The target is a stress-response A/B barrel domain-containing protein from Rhodobacterales. Its binding site spans helices and a neighbouring strand, mixing charged side chains with hydrophobic patches.

Target sequence: MIRHIAFFSAIDPNDLDEIEAGLWILKDNPHALRFSVARNLAVDEIPGPHPDFVVMADIKDTAALAAYKAHPLYAESIRRVRPLRDIRVAADLMVEDPS

Starting binder, a 126-residue nanobody: EVQLVESGGGLVQAGGSLRLFCAASGFTYRKSEMAWLRQAPGKRREWVADIEPDGDLYYADSVKDRFTISRDNAKNTVSLQMNSLKPEDTAIYFCARQQVEYIGGLPDVAGARRYWGQGTQVTVSS

Numbering is sequential along each chain and follows no antibody scheme. At the start, the binder's E33 forms a salt bridge with target R85, while its D50 and E52 pair with target R82. Binder W47 and Y58 rest on the helical surface around target I78, and binder R44 pairs with target D15 and E18. The binder's CDR3 loop lies along the target strand running from D86 to V89.

Nothing here is measured in a lab: the structures are predicted, and each effect is judged from the computed interface. Every mutant is made from the best design so far, the incumbent, and compared with it.

True or false: the Y102H mutant is predicted to bind less tightly than the starting design.

Result: True, by a wide margin, so the starting design stays. Binder Y102, in CDR3, only grazes target A90, yet with the smaller, more polar histidine the nanobody cannot be placed reliably. So slight a contact does not explain the loss.

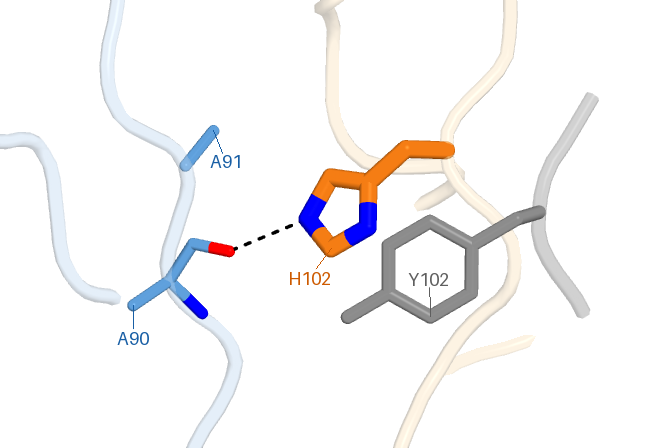
Y102H near target A90 and A91, with the old side chain gray, the new one orange and target residues blue. Throughout, dashed lines are the polar contacts of just the one model drawn; the text counts only contacts that most of the models share.

Is V109I + R114H an upgrade?

Result: No, it is a predicted downgrade and is set aside. In CDR3, binder V109 sits against target F7, P51 and V89, and isoleucine keeps F7 and V89 but loses P51. Binder H114 removes the arginine's positive charge from beside target R85 and gains a hydrogen bond to the target D86 side chain, but gives up one to the R85 backbone. Binder E33 also gains a salt bridge with target R82. With such mixed changes, neither substitution can be blamed alone.

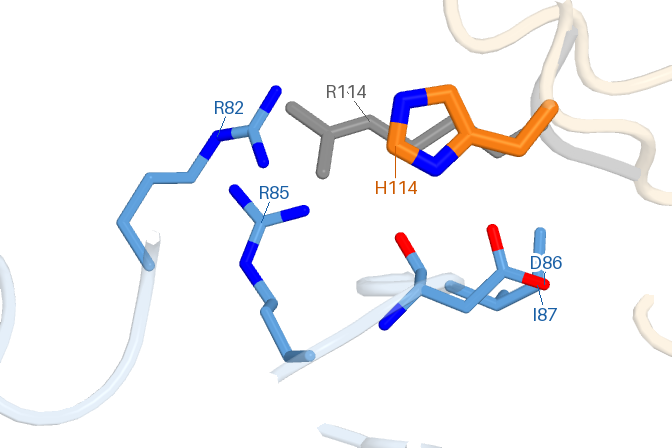
R114H with target R82, R85, D86 and I87.

Is V109G a neutral change as far as predicted binding goes?

Result: No, it is computed to be highly detrimental and is dropped. Glycine has no side chain to lay against target F7, P51 and V89, and no dependable complex emerges. Lost hydrophobic contact and a floppier loop are both plausible causes.

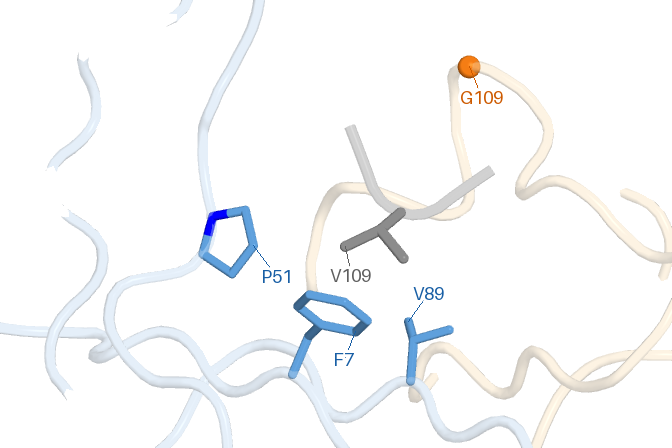
V109G laid onto the earlier design's pose, with target F7, P51 and V89.

True or false: D108N is expected to bind less tightly than the incumbent.

Result: False; it is predicted to bind more tightly and becomes the incumbent. Neither aspartate nor asparagine at this CDR3 position touches the target consistently. Removing the charge may alter the loop's preferred shape, but the contacts offer no explanation.

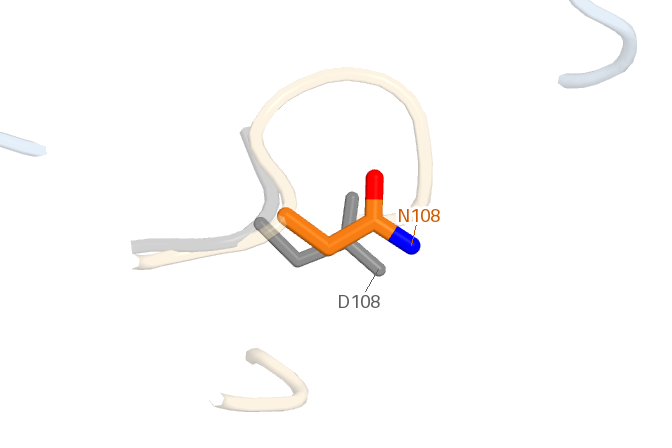
D108N, with no target residue near enough to be drawn.

Would D50Y + A110W be an upgrade?

Result: No, it is a steep predicted downgrade and is discarded. Binder D50, in CDR2, forms a salt bridge with target R82, while binder A110, in CDR3, just brushes target G48 and P49. With both replaced by large aromatics, the binding position becomes uncertain. Lost charge pairing, crowding or both could be responsible.

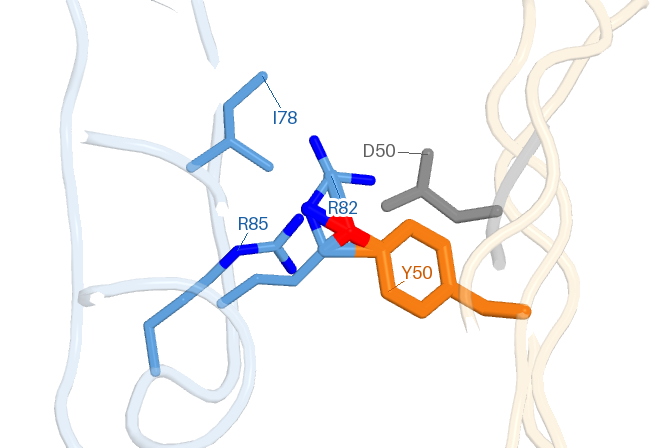
D50Y with target I78, R82 and R85.

Is E33M neutral for predicted binding?

Result: No, it is modelled as very detrimental, and E33 stays. This CDR1 glutamate pairs with target R85, whereas the mutant settles into no convincing arrangement. Methionine has similar reach but no charge, which suggests that the acid is what suits this arginine-rich spot.

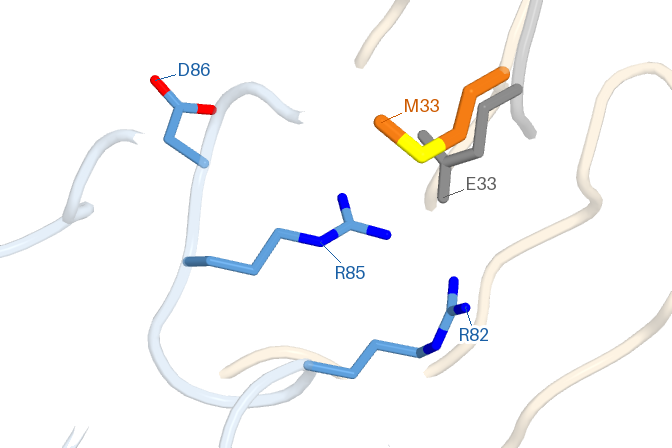
E33M with target R82, R85 and D86.

True or false: P107A is predicted to bind less tightly than the incumbent.

Result: True, predicted binding weakens, so proline remains. Binder P107, in CDR3, leans on target V89, while alanine makes no lasting contact. A salt bridge between binder D61 and target R79 also disappears. The proline ring probably offers both a nonpolar surface and some stiffness in the loop.

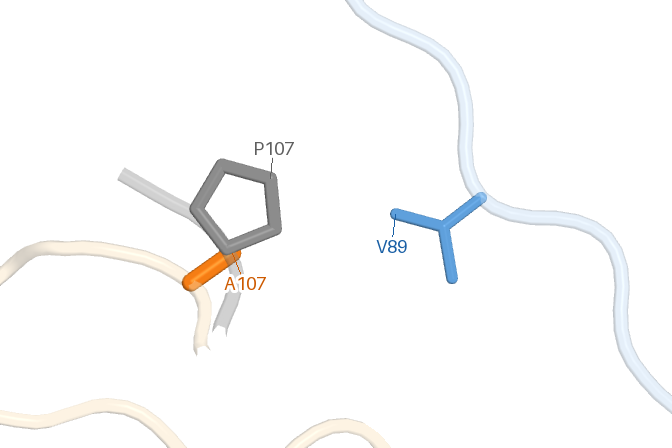
P107A beside target V89.

Is Y58I an upgrade?

Result: No, more of a predicted sidegrade, and it is not kept. Binder Y58, in CDR2, lies against target Y74, I78 and R82, of which isoleucine reaches only I78. Elsewhere, binder L37 and R45 gain contacts with target P83, and binder W47 with target R79. Binder D61 loses its salt bridge with target R79, and binder R114 its hydrogen bond to the target D86 backbone. These gains and losses may cancel.

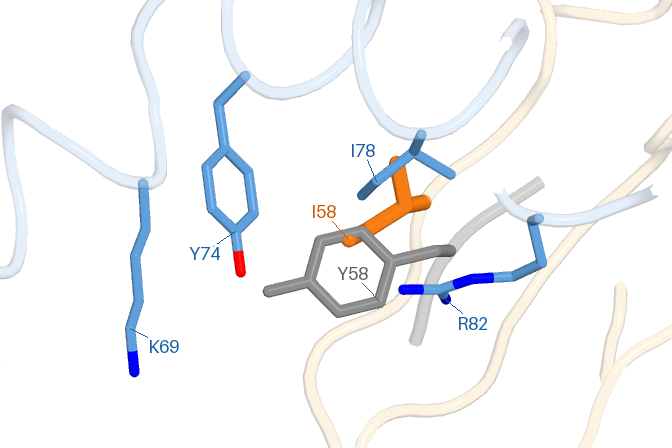
Y58I with target K69, Y74, I78 and R82.

Is Y58R + V109Y a neutral change?

Result: No, it is predicted to be severely detrimental and is rejected. The binder's Y58 and V109 both cover largely hydrophobic patches, and the mutant yields no trustworthy complex. Arginine could be repelled by target R82, and tyrosine could be too large for the space by target F7, P51 and V89. The two effects cannot be separated here.

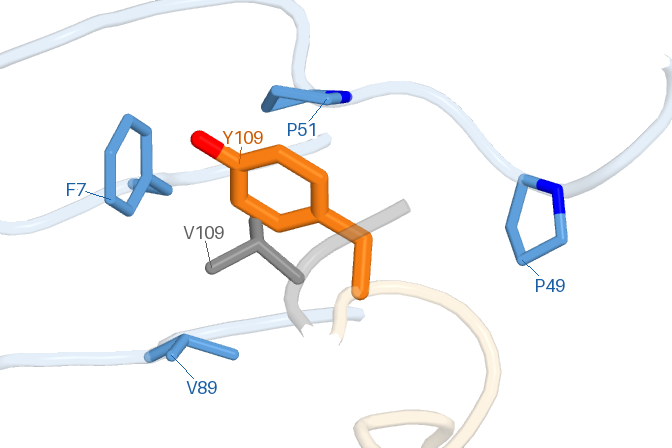
V109Y with target F7, P49, P51 and V89.

True or false: V109I + R114H, now added on top of D108N, is predicted to bind less tightly than the incumbent.

Result: False; it is predicted to bind far more tightly, and both substitutions are carried forward. Binder I109 again holds target F7 and V89 without P51. Binder H114 again removes a positive charge near target R85 and bonds to the side chain and backbone of target D86, but now also hydrogen-bonds to target R82. Binder E33 gains a salt bridge with that arginine, while binder E52 loses its own and binder D50 stops packing against it. Binder L37 and R45 pick up target P83, and binder D61 lets go of target R79.

The same pair fared worse without D108N, so its effect depends on the background. Perhaps binder N108 lets the loop seat differently, though neither member of the pair can be credited alone.

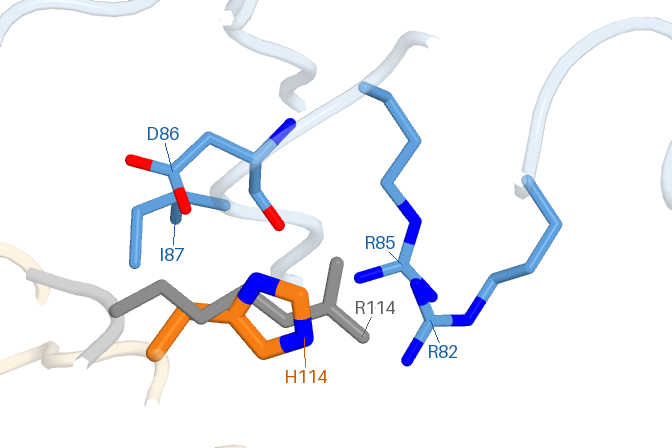
R114H among target R82, R85, D86 and I87.

Is E33Y an upgrade?

Result: No, it is a major predicted downgrade, and the incumbent stands. Binder E33 now bridges both R82 and R85 of the target, and with tyrosine the nanobody has no reliable placement. Methionine and tyrosine differ in shape but both lack charge, strengthening the inference that an acid matters here.

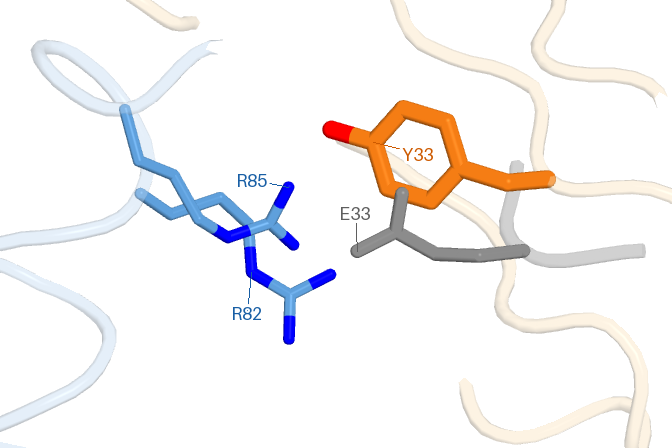
E33Y with target R82 and R85.

Is M34S neutral as far as predicted binding goes?

Result: No, it is computed to be beneficial and joins the incumbent. This CDR1 position has no persistent target contact as either methionine or serine. Elsewhere, binder Q98 gains a hydrogen bond to target R85, and binder W116 meets target I11. Hydrogen bonds from binder R45 and E52 to target P83 and Y74, respectively, are lost. The effect looks indirect, possibly through a smaller side chain letting nearby loops shift.

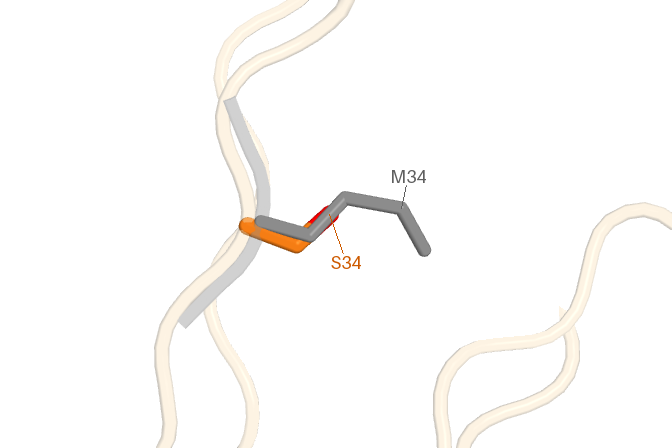
M34S, with no target residue close enough to show.

True or false: D50F is expected to bind less tightly than the incumbent.

Result: True, its predicted binding is weaker, so aspartate stays. Binder position 50 trades a salt bridge with target R82 for nonpolar contact with target I78, and binder Q98 loses its bond to target R85. New contacts from binder L37, R45 and E52 to target R82, P83 and K69, respectively, apparently do not compensate. This fits a preference for an acid, as does the earlier mutant containing D50Y.

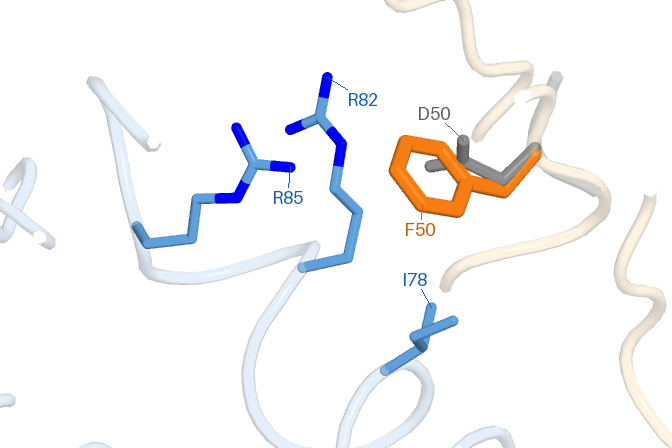
D50F with target I78, R82 and R85.

Does R113A count as an upgrade?

Result: No, it is a predicted sidegrade and is left out. Arginine and alanine at this CDR3 position both merely skim target I87, so the long charged side chain seems dispensable. Binder Y58 gains a hydrogen bond to the target K69 backbone, without evident benefit.

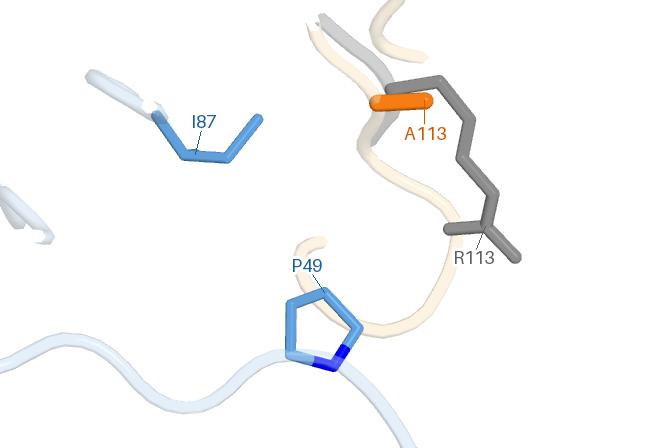
R113A near target P49 and I87.

Is R30S + Y58F a neutral change?

Result: Yes, it is predicted to be neutral, and the incumbent is retained. Binder position 30, in CDR1, has no regular target contact either way. Binder F58 keeps the ring against target Y74 and I78 and adds target K69, suggesting that the tyrosine hydroxyl is not essential. Binder E52 gains polar contacts with target K69 and Y74, while binder Q98 loses its bond to target R85.

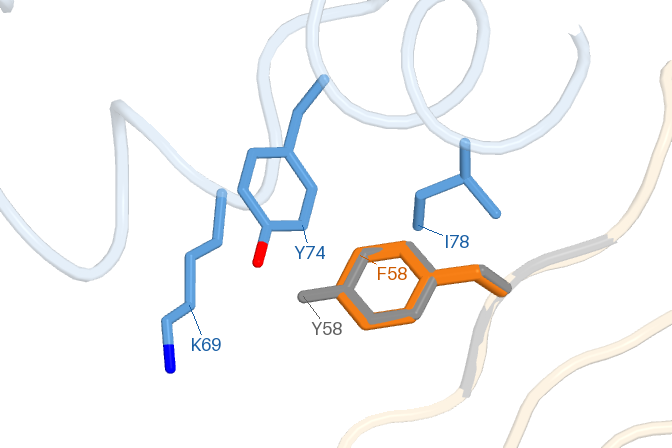
Y58F with target K69, Y74 and I78.

True or false: Q98E is predicted to bind less tightly than the incumbent.

Result: False; predicted binding is roughly equal, and glutamine stays. At this CDR3 position, glutamate turns a hydrogen bond with target R85 into a salt bridge and keeps the bond to the target R88 backbone. Binder Y58 also bonds to the target K69 backbone. However, the glutamine's packing against target I87 and R88 is lost, which may offset these gains.

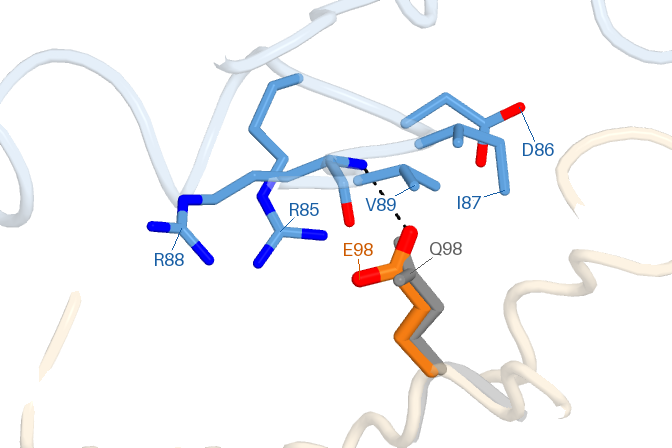
Q98E with target R85, D86, I87, R88 and V89.

Is D54E an upgrade?

Result: No, it is modelled as a sidegrade and is not adopted. Binder D54, in CDR2, only just reaches target K69, and the longer glutamate finds no stable partner. Binder E52 gains a hydrogen bond to target Y74, while binder W116 loses touch with target I11. Position 54 appears peripheral.

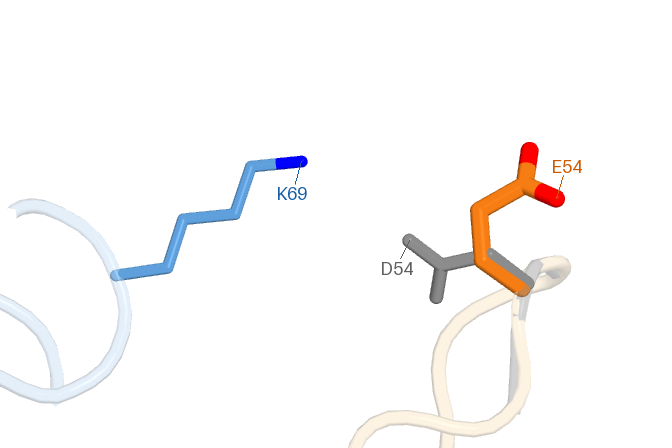
D54E near target K69.

The best design overall carries M34S + D108N + V109I + R114H. Its modelled interface is confident, and it is predicted to bind far better than the starting design.

Final sequence: EVQLVESGGGLVQAGGSLRLFCAASGFTYRKSESAWLRQAPGKRREWVADIEPDGDLYYADSVKDRFTISRDNAKNTVSLQMNSLKPEDTAIYFCARQQVEYIGGLPNIAGARHYWGQGTQVTVSS

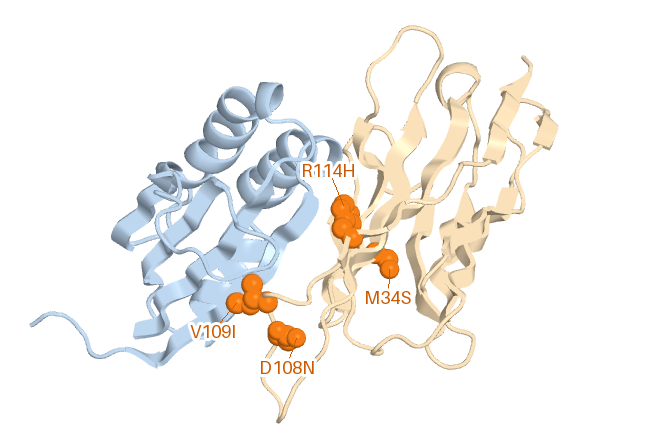
The whole final complex, with the target pale blue, the binder pale orange and the side chains that differ from the start as orange spheres.

What does this target want from a binder?

The predictions favor acids facing target R82 and R85, supplied by binder E33 and D50. Along the target strand, they favor hydrogen-bonding side chains: glutamine or glutamate at binder position 98 for the target R88 backbone, and histidine at binder position 114 for target D86. Target F7 and V89 suit a medium-sized, branched hydrophobic residue at binder position 109, with proline retained at 107. The binder's I109 and H114 are favored as a pair, and only with N108 present. Binder N108 and S34 both help without steady target contact.

On the helical surface, binder W47 covers target I78, R79, R82 and P83, supported by binder L37 on target P83 and binder R44 on target E18, although none of these binder positions is varied. Binder position 58 accepts an aromatic ring or isoleucine against target I78.

The predictions disfavor replacing the binder's acids at 33 and 50 with bulky uncharged residues, stripping position 109 to glycine, and making P107A or Y102H. They also disfavor the mutants containing A110W, Y58R and V109Y, though none of those substitutions is tested alone.